# A nanobody against a gamma-glutamylcyclotransferase family protein

The starting design is a 115-residue nanobody directed at a gamma-glutamylcyclotransferase family protein from Thiomicrorhabdus. Every structure and binding effect described here is predicted, not measured.

Target: MEKNQYLFVYGSLRKRAARHDLIAAYCEYVSEAYLNGKLFEVAGYPGAIESSQPDDRVLGEVYRIVEREKLLAGLDEYEECSENFPLPHEYIRKKLAIDLADGKRIFSWVYIFNRDTSELMPITNGDYLAFLNLQLVDLAE

Starting nanobody: QVQLVESGGALVQPGGSLRLSCAASGFTIRTYVVRWYRQAPGKEREWVAGMISVFDTTSYEDSVKGRFTISRDDARNTVYLQMNSLKPEDTAVYYCNVDKKREYWGQGTQVTVSS

Modelled complex:
Amino acid sequence: MEKNQYLFVYGSLRKRAARHDLIAAYCEYVSEAYLNGKLFEVAGYPGAIESSQPDDRVLGEVYRIVEREKLLAGLDEYEECSENFPLPHEYIRKKLAIDLADGKRIFSWVYIFNRDTSELMPITNGDYLAFLNLQLVDLAE
Amino acid sequence: QVQLVESGGALVQPGGSLRLSCAASGFTIRTYVVRWYRQAPGKEREWVAGMISVFDTTSYEDSVKGRFTISRDDARNTVYLQMNSLKPEDTAVYYCNVDKKREYWGQGTQVTVSS
């Protein structure tokens, strides 16, 4: 019994972000969506972690996966969390509940940050692209 | 720490061949998007070829299709640009560019096609 599988992205793989081209051929956009989690600035890239606090949200996008094996194997290499990379990995791929813009809840693959966040800058609104835009405006001033 | 070093540029006759190398240290090049650019004197830097290594996807600018080929050697942490049927208009400094979390550029290697 085959069922749809989904990918949730919250950083550089988002539709209007620099690395979207990595996934565009292997999946189809569904909608904006939210992970119940916290978002951090790591070192020029974002990291999300799960949260037990119901108001913690990370804004992202859900895609329906068309080429599952190719996409997930390539992304595991890209995120350096495949078997070809030594433990511990900076990201772990997990299947997590994701709230869609229309109010539906689905389970989706997510790359979750797997290092300590206590000294990282939080992105309090959970929106990485908005965070990047604010930084560009601040530098220009 | 992080370095990209291009090599293999030379003076070659029209119709000849060269293989450029882009050797990486301080990071794993196969997880990056790799691009080759070139810049002729007095012209803007232009994209020549690219590779999304994790998906084995390559692409080429129209004027080099069929003549240039990107390949990689993961054991040497190196990407190559094989250039065949070279023309005088291919004369330029060739640059390796890699992009993932951060973008890195090599310093370039000179290719001159002249009789």

Numbering runs sequentially along each chain, without an antibody scheme.

The nanobody's CDR2 supplies a hydrophobic contact, with Ile52, Val54 and Phe55 lying against a largely helical surface around target Leu22 and Gly74. CDR1 and CDR3 add salt bridges, and the nanobody's Arg35 sits near a like charge, target Arg19. Each design is compared with its parent, the best design up to that point.

## R30Y + V33F

In CDR1, Arg30 forms a salt bridge with target Glu77, while Val33 grazes target Arg19 and Leu22. The variant's predicted affinity comes out far behind the parent's. No reliable pose emerges, so contacts cannot explain the loss.

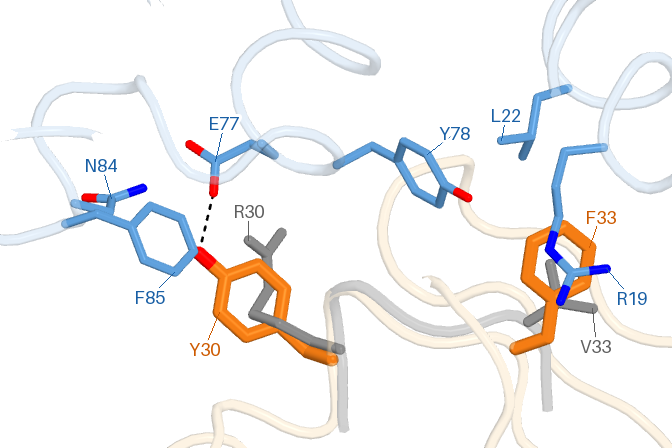
R30Y and V33F near target Arg19, Leu22 and Glu77, with old side chains gray, new ones orange and target residues blue. Each close-up shows one of several predicted models, with close polar atoms joined by dashes; the text follows the consensus of the predictions, so the two can differ.

## R30N + K100Y

Arg30 pairs with target Glu77. Lys100, in CDR3, rests on target Tyr78, hydrogen-bonds to its backbone and pairs with target Glu80. In this binder, the substitutions sharply reduce predicted binding and leave the pose uncertain. Removing two positive charges from an acidic surface is a plausible cause.

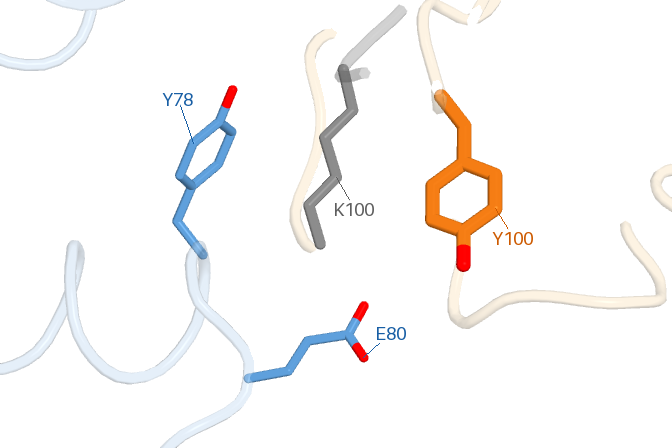
K100Y beside target Tyr78 and Glu80, overlaid on the parent's pose.

## V33F + V34I + D99I

Val33 only skims the target, Val34 makes no lasting contact, and Asp99 in CDR3 forms a salt bridge with target Arg19. With these substitutions, the nanobody is predicted to bind better, and all three are carried forward.

Phe33 now lies against target Arg19, Asp21, Leu22 and Tyr78, while Ile99 still touches Arg19 and Ile34 stays off the interface. The nanobody's Thr28 gains contact with target Phe85, and its Thr31 meets target Glu77 and hydrogen-bonds to target Glu80. The ring probably fills space that valine left empty, and arginine's hydrocarbon stem can accommodate a nonpolar neighbor, though no substitution can be credited alone.

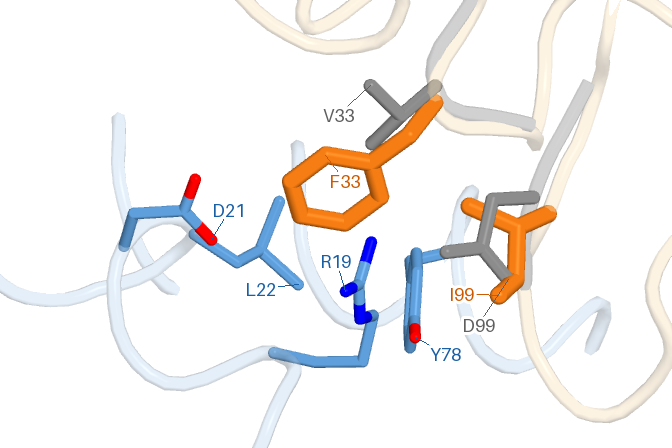
V33F and D99I beside target Arg19, Asp21, Leu22 and Tyr78.

## R30Y + S53G

Arg30 is the salt-bridge partner of target Glu77, and Ser53 in CDR2 has no steady contact. The computed effect on target engagement is a large improvement, making this design the parent.

Tyr30 both lies against target Glu77 and hydrogen-bonds to it, and Phe33 loses its contact with target Asp21. Gly53 makes no steady contact but may let CDR2 settle more comfortably. R30Y and V33F fared poorly as a pair in the starting design, so their value appears to depend on the accompanying substitutions.

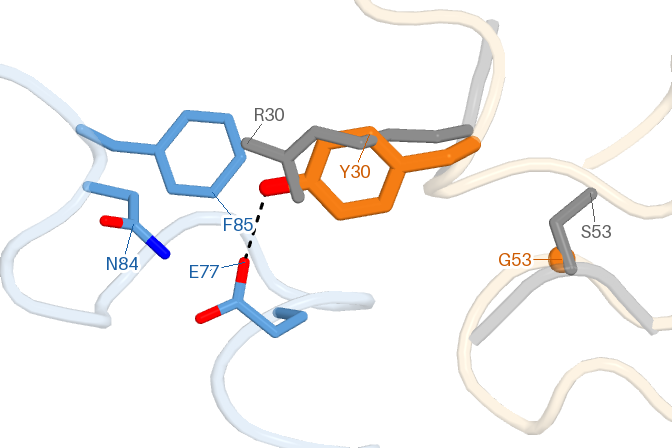
R30Y and S53G, shown with target Glu77, Asn84 and Phe85.

## Y30F + F55L

Tyr30 hydrogen-bonds to target Glu77, and Phe55 nestles among target Leu22, Tyr26, Lys70, Leu71 and Gly74. Together these substitutions greatly lower predicted affinity, and no dependable pose remains. Phenylalanine lacks tyrosine's hydroxyl and leucine offers less surface than a ring, so either could be responsible.

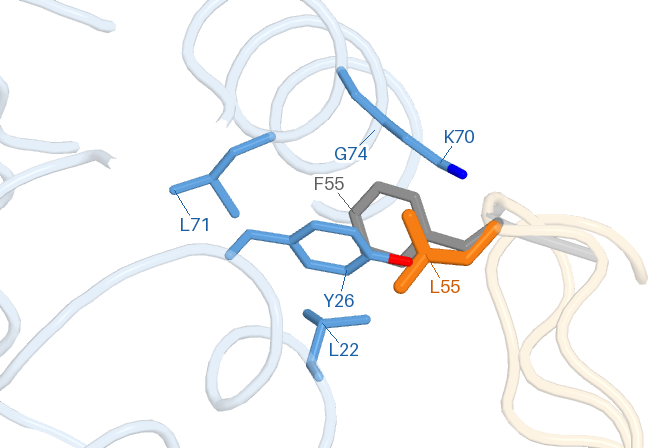
F55L among target Leu22, Tyr26, Lys70, Leu71 and Gly74, overlaid on the parent's pose.

## I52L + I99V

In the parent, Ile52 brushes target Asp21 and Leu22, and Ile99 leans on target Arg19. The variant's modelled affinity falls well behind. Leu52 still brushes Asp21 and Val99 still meets Arg19, so the contacts do little to explain so large a loss.

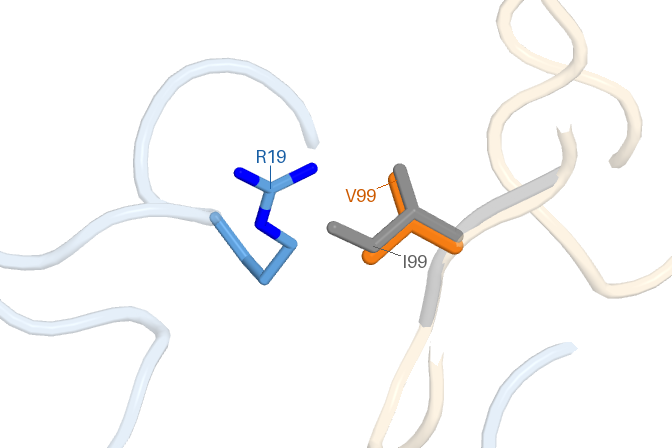
I99V next to target Arg19.

## Y30L + F55L + I99L

Tyr30 engages target Glu77, Phe55 occupies the patch around target Leu22 and Leu71, and Ile99 touches target Arg19. Three leucines at these positions strongly reduce predicted binding, with no clear pose. Losing two rings and a hydrogen bond suggests that hydrophobicity alone is insufficient.

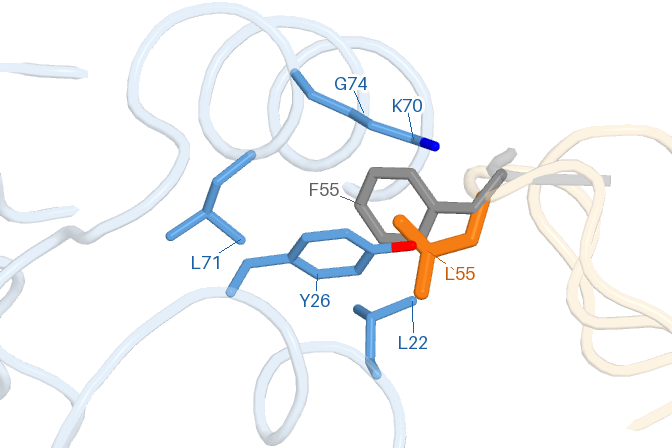
F55L near target Leu22, Tyr26 and Leu71, overlaid on the parent's pose.

## I34V + V54I + K100R

Ile34 lies off the interface, Val54 sits against target Gly74, Glu77 and Tyr78, and Lys100 links target Tyr78 and Glu80. The nanobody is expected to bind much worse with these substitutions, and its placement becomes uncertain. All three are conservative and the charge is preserved, so side-chain size and shape may matter here.

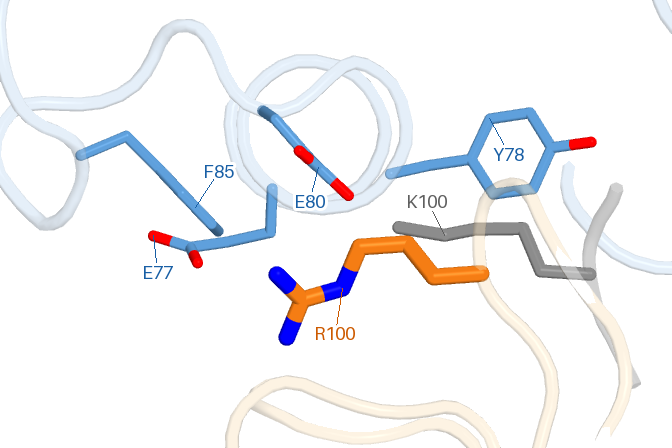
K100R with target Glu77, Tyr78, Glu80 and Phe85.

## F55Y + I99Y + K100T

Phe55 contacts the patch around target Leu71, Ile99 meets target Arg19, and Lys100 pairs with target Glu80. Predicted engagement drops steeply, without a trustworthy pose. Threonine cannot form the salt bridge, and the tyrosines may crowd their sites or bury unpaired hydroxyls.

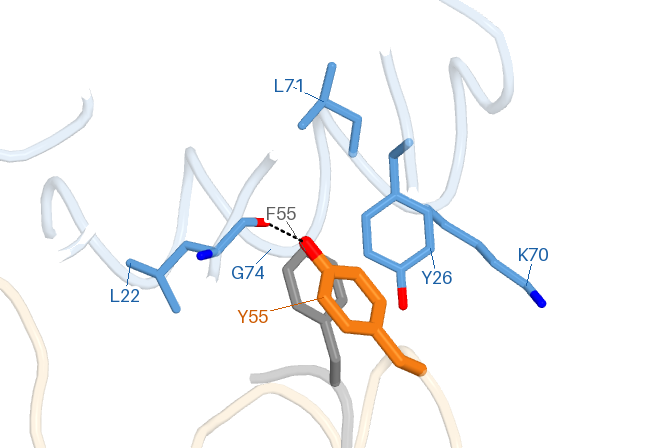
F55Y among target Leu22, Tyr26, Lys70, Leu71 and Gly74.

## T28L + F33I + V54F

Thr28 touches target Phe85, Phe33 spans target Arg19, Leu22 and Tyr78, and Val54 rests on the target helix bearing Gly74 and Glu77. These substitutions lower computed affinity by a wide margin.

Leu28 merely grazes target Asn84, Ile33 retains only target Leu22, and Phe54 meets target Leu22, Gly74 and Tyr78 but misses Glu77. The nanobody's Tyr30 abandons target Glu77 for a hydrogen bond to Asn84, and its Thr31 loses the bond to target Glu80. In CDR2, Ile52 gains contact with target Leu22, and Phe55 a backbone hydrogen bond with target Lys70. The nanobody seems to shift, giving up more in CDR1 than it recovers elsewhere.

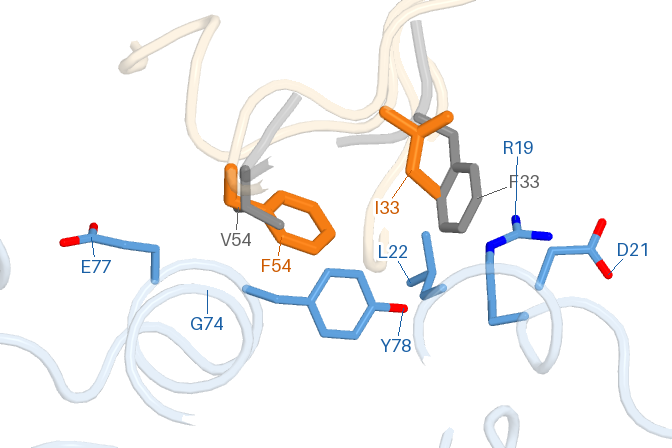
F33I and V54F with target Arg19, Leu22, Gly74, Glu77 and Tyr78.

## F33Q + K100Y

Phe33 and Lys100 both touch target Tyr78, and Lys100 also pairs with target Glu80. The variant's predicted affinity trails far behind, and its pose is unresolved. Glutamine is probably a poor substitute for the ring beside target Leu22, and tyrosine cannot supply lysine's charge.

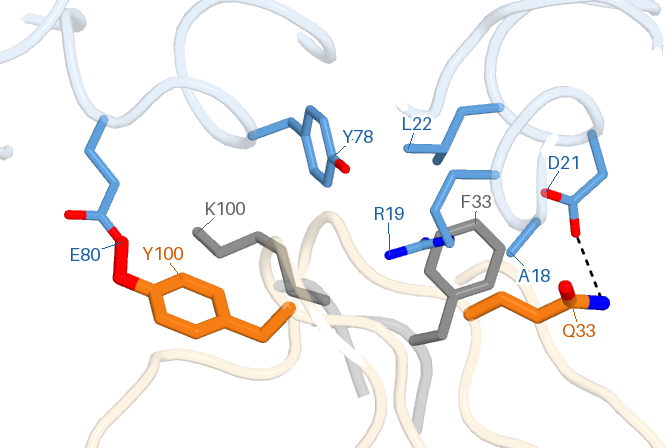
F33Q and K100Y near target Arg19, Leu22, Tyr78 and Glu80.

## F55L + K101R

Phe55 covers the patch around target Leu71. Lys101, in CDR3, lies on target Tyr45 and in the parent pairs with target Glu79 and Glu90. In this binder, the substitutions severely reduce modelled binding, leaving no credible pose. Since arginine keeps the charge and F55L recurs in poorly scoring designs, the missing ring is the likelier suspect.

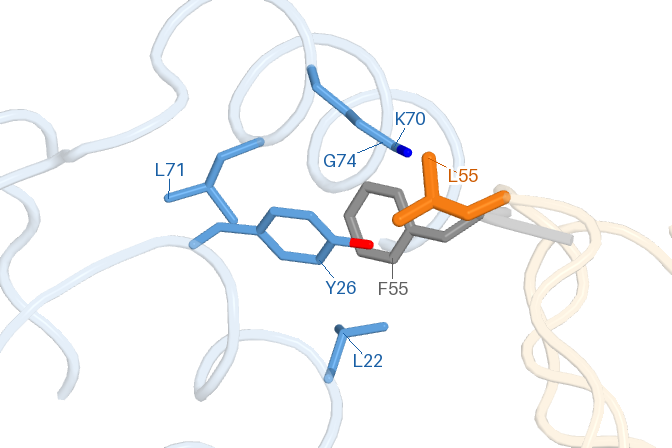
F55L beside target Leu22, Lys70, Leu71 and Gly74, overlaid on the parent's pose.

## T28D + F55H

Thr28 meets target Phe85, and Phe55 lies between target Leu22 and Leu71. The nanobody ends up with much weaker predicted binding and an uncertain pose. Both substitutions put more polar groups against nonpolar partners, and aspartate may also be repelled by the acidic surface.

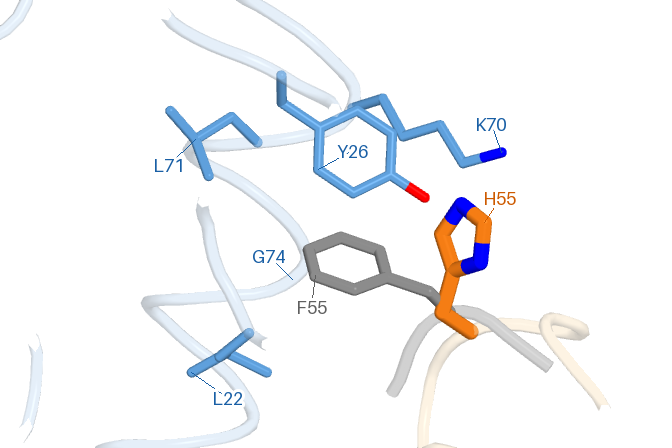
F55H near target Leu22, Tyr26 and Leu71, overlaid on the parent's pose.

## Y30I + F33M + I99V

Tyr30 binds target Glu77, while Phe33 and Ile99 share target Arg19. The computed effect on engagement is a large reduction, with no settled pose. The variant lacks both contacting CDR1 rings and trims position 99, which may leave the interface underfilled.

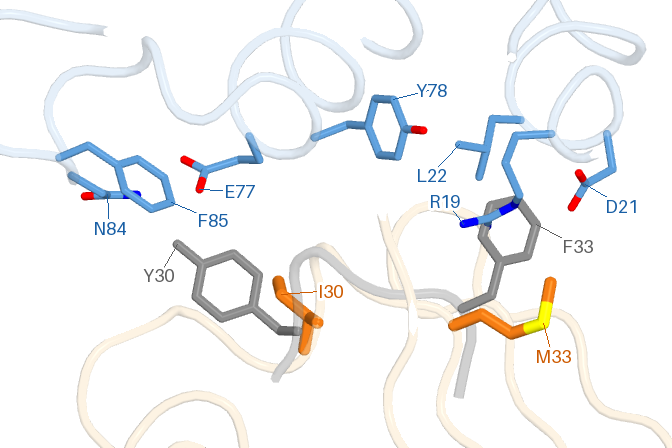
Y30I and F33M with target Arg19, Leu22, Glu77 and Tyr78.

## T31V + F55W

Thr31 touches target Glu77 and Phe85 and hydrogen-bonds to target Glu80, while Phe55 sits against target Gly74 and its neighbors. The pair markedly lowers predicted affinity, and no convincing pose is found. Valine matches threonine's shape but lacks its hydroxyl, and tryptophan may be too large for the site.

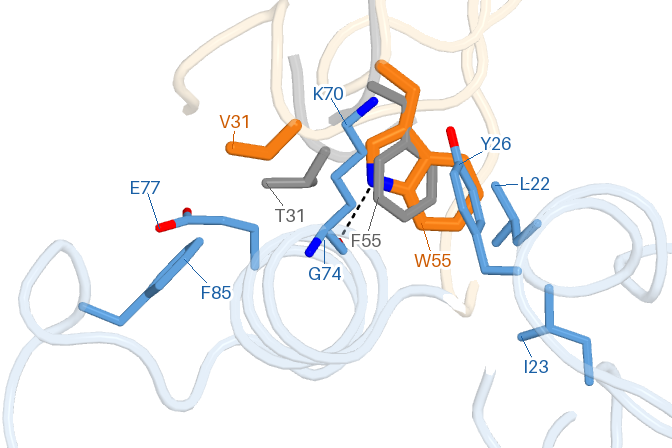
T31V and F55W near target Leu22, Tyr26, Gly74, Glu77 and Phe85.

## What the predictions favor

The best design carries R30Y + V33F + V34I + S53G + D99I. It is predicted to bind far better than the starting nanobody, and its interface is modelled with confidence.

Final nanobody: QVQLVESGGALVQPGGSLRLSCAASGFTIYTYFIRWYRQAPGKEREWVAGMIGVFDTTSYEDSVKGRFTISRDDARNTVYLQMNSLKPEDTAVYYCNVIKKREYWGQGTQVTVSS

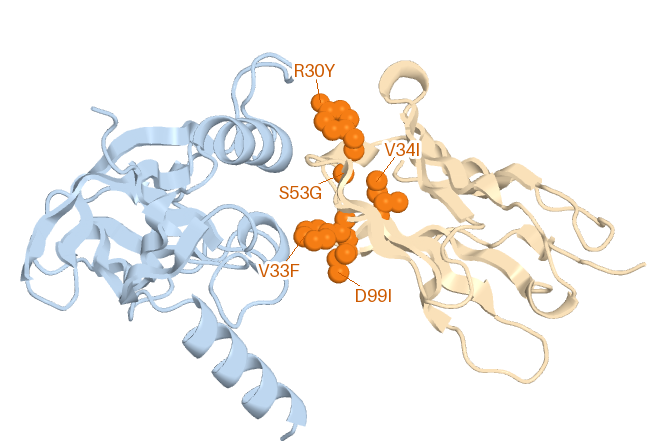
The final complex, with the target pale blue, the nanobody pale orange and side chains that differ from the start as orange spheres.

The predictions favor a closely fitted nonpolar center. On the nanobody, this means phenylalanine at 55 for the patch around target Leu22 and Leu71, phenylalanine at 33 between target Arg19 and Tyr78, compact valine at 54 against the target helix, and isoleucine at 99 beside Arg19. Ile34 and Gly53 may help indirectly.

The target's acidic side suits hydrogen-bond donors and positive charge. The nanobody's Tyr30 serves target Glu77, its Thr31 and Lys100 serve target Glu80, and its Lys101 serves target Glu79 and Glu90. Nearby, its Thr28 rests on target Phe85.

Because substitutions always came in groups, each preference is an inference. The predictions argue against replacing the rings at 30, 33 and 55, enlarging position 54, or removing the hydroxyl at 31 or the charge at 100. Even conservative replacements call for caution on this surface.